This post covers a designed 75-residue minibinder against Hemopexin from Microbulbifer sp. THAF38.

Target sequence: MASYASKIRAALKWPNRKIYFFLDDGNYLRYDLEDDRLDSGYPKPINDNTWPGLGAYATEITAAHQWNTFHAYFFLKNQRYIHYSITTDQANSGYPRITDDNTWPGLRAPDYLPG

Starting binder sequence: LTAREIVWIVTKNMPPGIQKKLIAAAKAVVAEVGEENFDSEEARRMIVEAFAEVLGMSPEELEKLAKELEKKDPR

Folding the sequences together gives this model.
């Protein structure tokens, strides 16, 4: 059986007192912070039923972060990101967008790019 | 259930017009207590009361609804 540890690409603490681990194969795990163990019934697929608006990017997630009570962010391959609403529990329309100095200042390497 | 759980589970399960009202109520509570204090019992009580008022139900009915919605959540 392959180890999950080597497949984890992003982790996200969620309001339900779980941590979600997003794997490189398009699945996710749910870890229970109260029981300090992986919940049974996982892995499950990342799709529009489980993570509305992320299904097309299931294997592209490289980072995830809960910003506050209302907003989370998923970073993707190829310098993109998704603004995910916790309160509507779906990706916001108009995403993914380019991760650049207009959206996430400093995450592109501006000083070393050739002209 | 905590304030953060109630805000998430109740709001995600409402029609868009109700979602807007619940989000506004949640923002008001966060502004009053501070994001860093949103894990407190005080914040939870404030959320339950505010959400119950928006939905036209008692605080006890709101808490029961939130628990039932979380049990049914597929994620």

The structures and the outcomes below were all computed, and no experiment has yet tested any of them.

## Alanine 26 to isoleucine, arginine 75 to valine

This variant changed the binder's Ala26, in helix 2, and its Arg75, in the C-terminal loop. Set against the parent sequence, it was predicted to underperform by a wide margin. In the parent, Ala26 packed against the target's Phe70. Arg75 did much more: its side chain formed a salt bridge with the target's Asp89 and a hydrogen bond to the backbone of Thr50, and it lay against Tyr20, Tyr28 and Trp51. The variant's own pose was too uncertain to read. Valine has no charge to offer Asp89, which probably hurt, but the two swaps were not separated. The parent stayed in place.

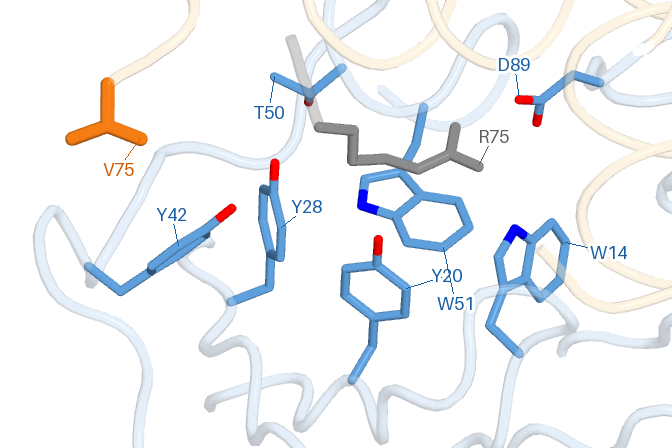
Arginine 75 to valine laid onto the parent's pose, with the old side chain gray, the new one orange and the target's residues blue, among them Tyr20, Tyr28, Trp51 and Asp89. Only one of the repeated predictions is pictured each time, with dashes for its possible hydrogen bonds; the text goes by what most predictions agree on, which may be fewer bonds.

## Glutamate 35 to arginine, arginine 75 to valine

Here the valine at binder position 75 came with a swap at Glu35, in the loop after helix 2. With both in the binder, the complex was predicted to be far less stable. Glu35 had packed on the target's Asn68 and hydrogen-bonded to Thr69, through both that residue's side chain and its backbone. Again the model could not settle on a pose, so the new contacts are unknown. Both variants with Val75 had now fared badly, which fits the loss of arginine's charge but does not prove it, since each carried a second swap. Neither edit was kept.

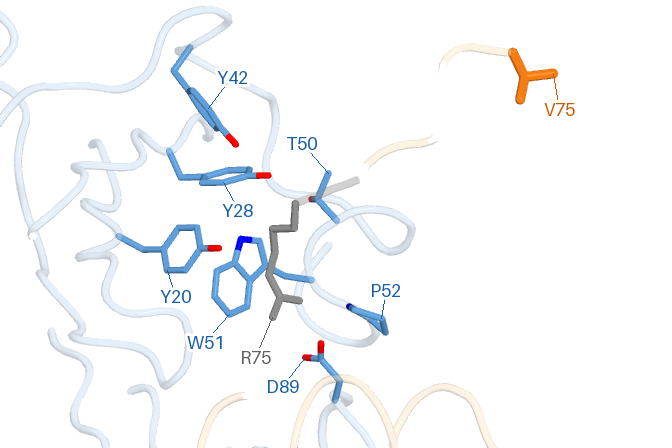
Arginine 75 to valine laid onto the parent's pose, with the target's Tyr20, Tyr28, Trp51 and Asp89 among the residues drawn.

## Alanine 26 to glycine

This single swap returned to the binder's Ala26, in helix 2. Introducing glycine was predicted to decrease affinity for the target, a plain loss though not among the largest. Alanine's small side chain had rested on the target's Phe70, and with glycine only a marginal contact remained. The likely reason is size: glycine has no side chain to cover the aromatic ring. The parent sequence still had alanine here.

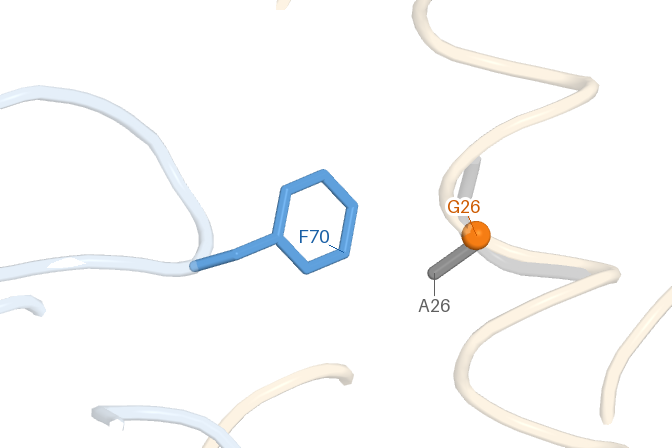
Alanine 26 to glycine beside the target's Phe70.

## Glutamate 5 to valine, glutamate 35 to leucine

Two acidic residues of the binder became greasy ones, Glu5 in helix 1 and Glu35 in the loop after helix 2. The computed verdict was strongly reduced binding. Glu5 had packed on the target's Asn16 and formed a salt bridge with its Arg17, while Glu35 had held Asn68 and Thr69. No dependable pose emerged for the variant. Neither valine nor leucine can form a salt bridge or a side-chain hydrogen bond, so lost polar contacts are a reasonable suspect, though the shares of the two swaps can't be divided. The parent was unchanged.

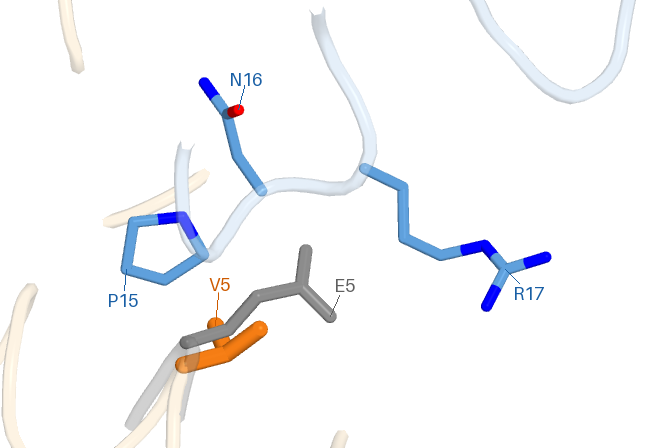
Glutamate 5 to valine near the target's Pro15, Asn16 and Arg17.

## Lysine 12 to arginine, lysine 27 to valine

Lys12 sits in helix 1 of the binder and Lys27 in helix 2. Against the parent sequence, this pair was predicted to do far worse. The contacts don't explain why. Arg12 kept everything Lys12 had: the backbone-to-backbone hydrogen bond with the target's Thr87, and the packing and salt bridge with Asp89. Val27 still packed on Phe70. Elsewhere, the binder's Thr11 gained a hydrogen bond to the backbone of Thr87 and its Arg75 packed on Thr50, while its Glu5 no longer packed on Asn16. Both lysines remained in the parent.

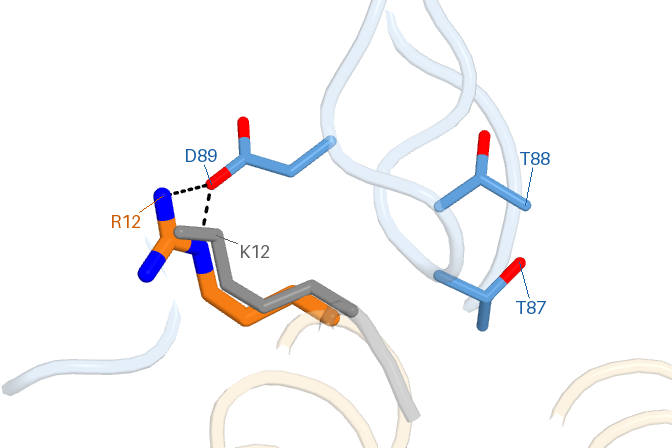
Lysine 12 to arginine near the target's Thr87, Thr88 and Asp89.

## Lysine 12 to leucine

The same helix 1 position was then changed alone. With leucine at position 12 of the binder, the complex was predicted to be much less stable. Lysine's positive charge had paired with the target's Asp89, and the variant's pose was too unsure to show what replaced that. Leucine is similar in bulk but uncharged, so the missing salt bridge is the natural inference. Lys12 stayed.

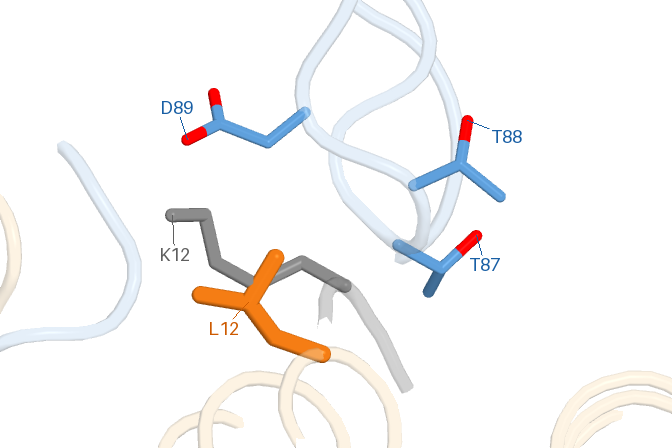
Lysine 12 to leucine near the target's Thr87, Thr88 and Asp89.

## Tryptophan 8 to arginine, valine 30 to methionine

This variant altered the binder's Trp8, in helix 1, and Val30, in helix 2. Introducing the two swaps was predicted to decrease affinity for the target sharply. Trp8 had packed on the target's Trp14, Pro15, Asn16 and Ile86 and hydrogen-bonded to Asp89. Val30 had packed on Phe70. The variant gave no trustworthy pose. Arginine lacks tryptophan's broad aromatic surface, which may have cost the packing, but the methionine could also have contributed. Neither swap was adopted.

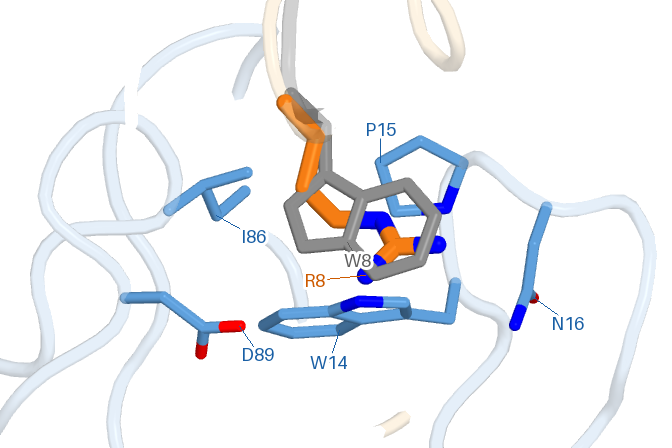
Tryptophan 8 to arginine laid onto the parent's pose, near the target's Trp14, Pro15, Asn16, Ile86 and Asp89.

## Valine 30 to proline

Position 30, in the binder's helix 2, was next changed alone. The predicted verdict was greatly reduced binding. Val30's packing on the target's Phe70 disappeared, with no lasting contact in its place. The damage also reached the following loop, where the binder's Glu35 lost all its contacts with Asn68 and Thr69. Proline fits poorly inside a helix, so a disturbed helix 2 is a plausible cause. Valine stayed in the parent.

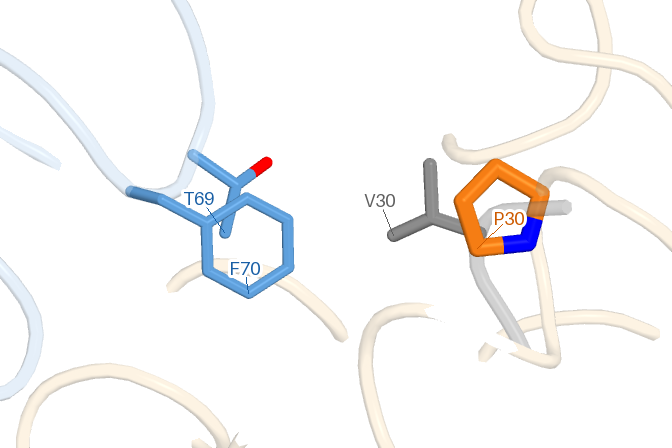
Valine 30 to proline near the target's Thr69 and Phe70.

## Valine 30 to methionine

This was the helix 2 swap seen earlier beside tryptophan 8 to arginine, now on its own. It was predicted to fall plainly short of the parent sequence. Met30 made only slight contact with the target's Phe70 and Thr69, and the binder's Glu35 again lost its hold on Asn68 and Thr69. Methionine is longer and more flexible than valine, which may have made it a poorer fit. The earlier pair had fared worse still, which suggests that losing Trp8 carried a cost of its own. The parent kept Val30.

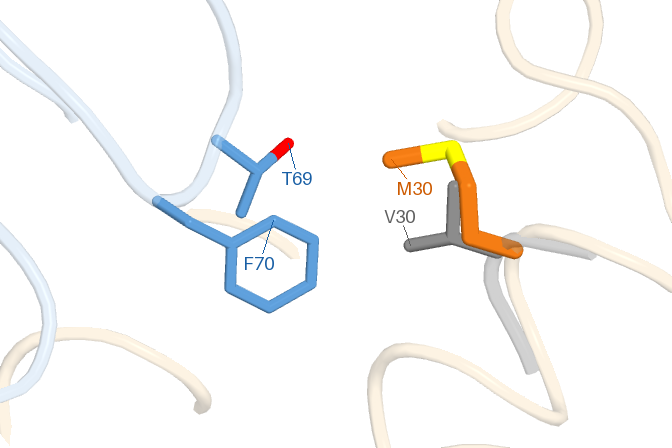
Valine 30 to methionine near the target's Thr69 and Phe70.

## Glutamate 35 to asparagine

Glu35, in the loop after helix 2 of the binder, was changed alone this time. With asparagine there, the complex was predicted to be far less stable. Glutamate had packed on the target's Asn68 and hydrogen-bonded to Thr69, and no reliable pose showed what asparagine did instead. Asparagine is polar but shorter and uncharged. None of the three replacements tried here combined glutamate's length with its acidic group, so both may matter. Glu35 was retained.

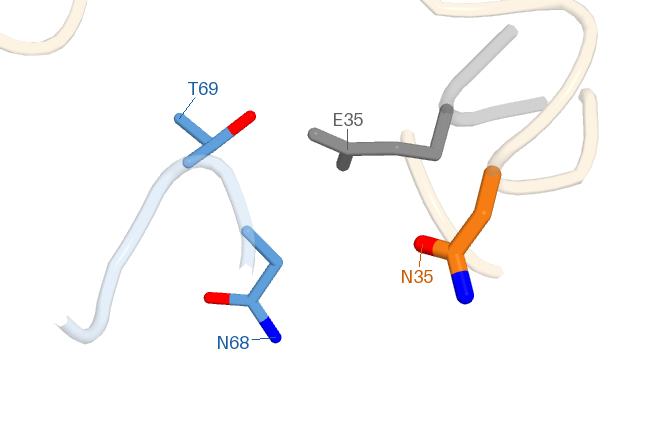
Glutamate 35 to asparagine near the target's Asn68 and Thr69.

## Lysine 27 to glutamate, valine 30 to histidine

Both swaps fell in the binder's helix 2, on the side facing the target's Phe70. Introducing them together was predicted to increase affinity for the target, a plain gain. Lys27 and Val30 had each packed on Phe70, and so did Glu27 and His30. With the listed contacts the same, they don't explain the improvement, and nothing shows which swap brought it. Both were carried forward, so the parent sequence now had Glu27 and His30.

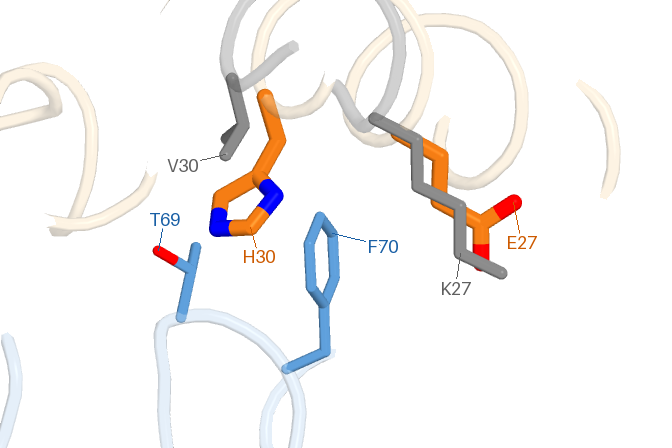
Lysine 27 to glutamate and valine 30 to histidine near the target's Thr69 and Phe70.

## Phenylalanine 38 to methionine

Phe38 sits in the loop after helix 2 of the binder. The computed verdict on methionine here was improved binding, by a plain margin. The residue's own contact did not grow: phenylalanine had packed on the target's Thr69, while methionine only grazed it. In helix 1, however, the binder's Glu5 now packed on Pro15 and its Val7 on Thr69. Those gains may have helped, although the binder's Asp73 also came near the target's Asp89, a pairing of like charges. Met38 joined the parent.

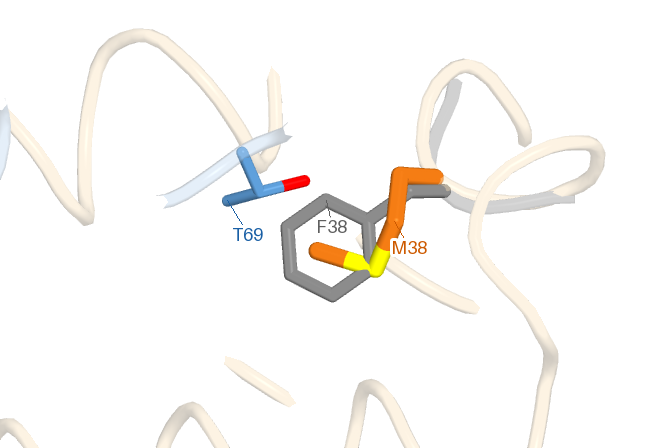
Phenylalanine 38 to methionine near the target's Thr69.

## Valine 7 to threonine

Val7 is in helix 1 of the binder. This variant was predicted to perform about as well as the parent sequence. Thr7 packed on the target's Thr69 just as valine had. The two side chains are close in size, which probably explains the small effect. The binder's Asp73 also moved out of its unfavorable closeness to Asp89, with no visible benefit overall. The parent kept Val7.

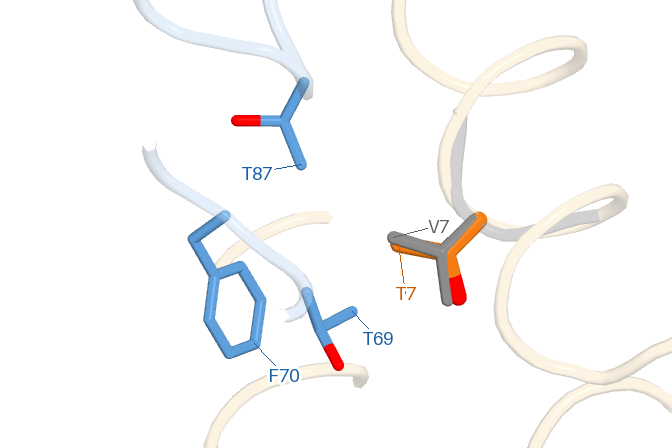
Valine 7 to threonine near the target's Thr69, Phe70 and Thr87.

## Arginine 4 to glutamate, arginine 75 to phenylalanine

This variant removed two positive charges from the binder, one in helix 1 and one in the C-terminal loop. With both swaps, the complex was predicted to be far less stable. Arg4 had hydrogen-bonded to the target's Thr69, and Arg75 had kept its salt bridge with Asp89 and its packing on Tyr20, Tyr28 and Trp51. The new pose could not be trusted. Phenylalanine could still stack on aromatic rings but cannot pair with Asp89, so lost charge is again a fair inference, with Glu4 a possible contributor. Both arginines remained.

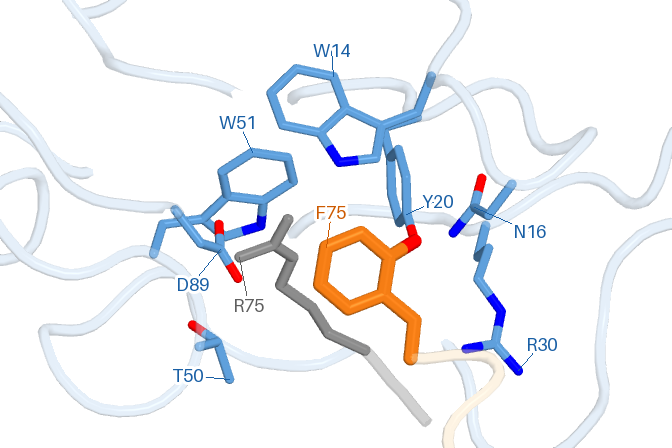
Arginine 75 to phenylalanine near the target's Trp14, Tyr20, Trp51 and Asp89.

## Proline 15 to serine, glutamate 70 to alanine

The binder's own Pro15 had no lasting contact with the target, and its Glu70, in helix 4, lay at the edge of the interface. Introducing both swaps was predicted to increase affinity for the target, again a plain gain. Ser15 touched nothing steadily, and Ala70 gave up only a faint contact with the target's Asn16. Elsewhere, the binder's Gln19 began packing on Thr88, and Asp73 no longer sat near Asp89. The direct contacts leave the gain largely unexplained, and the swaps were not tested apart. Ser15 and Ala70 both entered the parent.

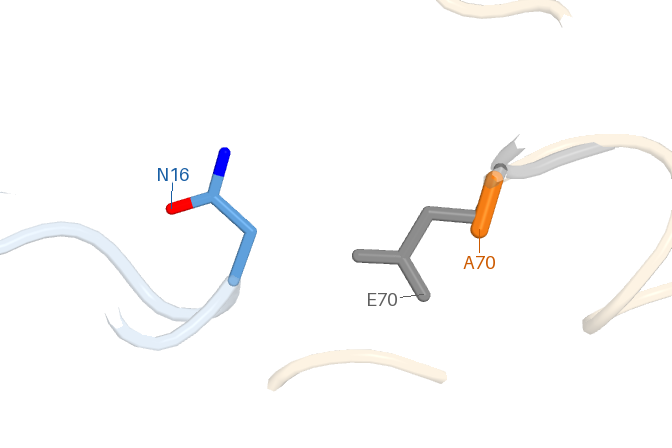
Glutamate 70 to alanine near the target's Asn16.

## Arginine 4 to lysine, lysine 12 to glutamate

Both positions lie in helix 1 of the binder. The predicted verdict was strongly reduced binding. Glu12 kept the backbone hydrogen bond with the target's Thr87 but turned a salt bridge with Asp89 into two like charges side by side, a likely source of trouble. Lys4 packed on Thr69 but lost arginine's hydrogen bond to it and its packing on Pro15. In the binder's C-terminal loop, Asp73 gained a salt bridge with Arg30, while backbone hydrogen bonds from Pro74 to Lys44 and from Arg75 to Tyr20 were lost. The parent was left as it stood.

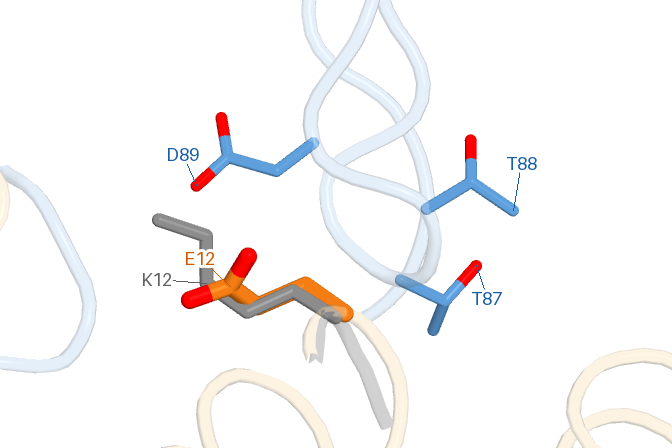
Lysine 12 to glutamate near the target's Thr87, Thr88 and Asp89.

## The best design

The best design was the parent with Ser15, Glu27, His30, Met38 and Ala70, predicted to be far better than the starting sequence.

Final binder sequence: LTAREIVWIVTKNMSPGIQKKLIAAAEAVHAEVGEENMDSEEARRMIVEAFAEVLGMSPEELEKLAKELAKKDPR

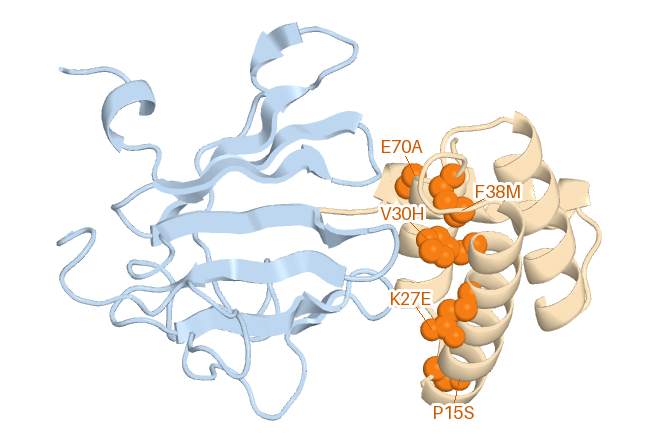
The whole final complex, with the target pale blue, the binder pale orange and the side chains that differ from the start shown as orange spheres.

## What this target wants from a binder

The predictions favor positive charge facing the target's Asp89. Lys12 is the better supported case, since leucine alone cost a great deal. Arginine kept the salt bridge yet came with a large loss, but alongside a second swap, so charge may not be the whole story. Arg75 also looks essential, with its salt bridge and its packing on aromatic residues. Valine and phenylalanine both went with large losses there, though never alone.

Trp8 appears to need its large aromatic side chain against Trp14, Pro15, Asn16 and Ile86. At position 35, keep glutamate for Asn68 and Thr69: asparagine failed alone, while arginine and leucine failed in company. Arg4 and Glu5 are best left as they are, on weaker evidence, because their swaps were always paired.

Around Phe70, helix 2 wants side chains that fit. Alanine beat glycine at position 26, and valine beat methionine and especially proline at position 30. Histidine at 30 with glutamate at 27 was better still, as a pair. Position 38 favors methionine over phenylalanine, and position 7 accepts valine or threonine equally.

Above all, the predictions advise against placing negative charge near Asp89, removing the polar partners of Asp89 and Thr69, or putting proline in helix 2. Gains came from positions at the edge of the interface or from swaps that kept the contact with Phe70, while the main charged and aromatic anchors stayed put.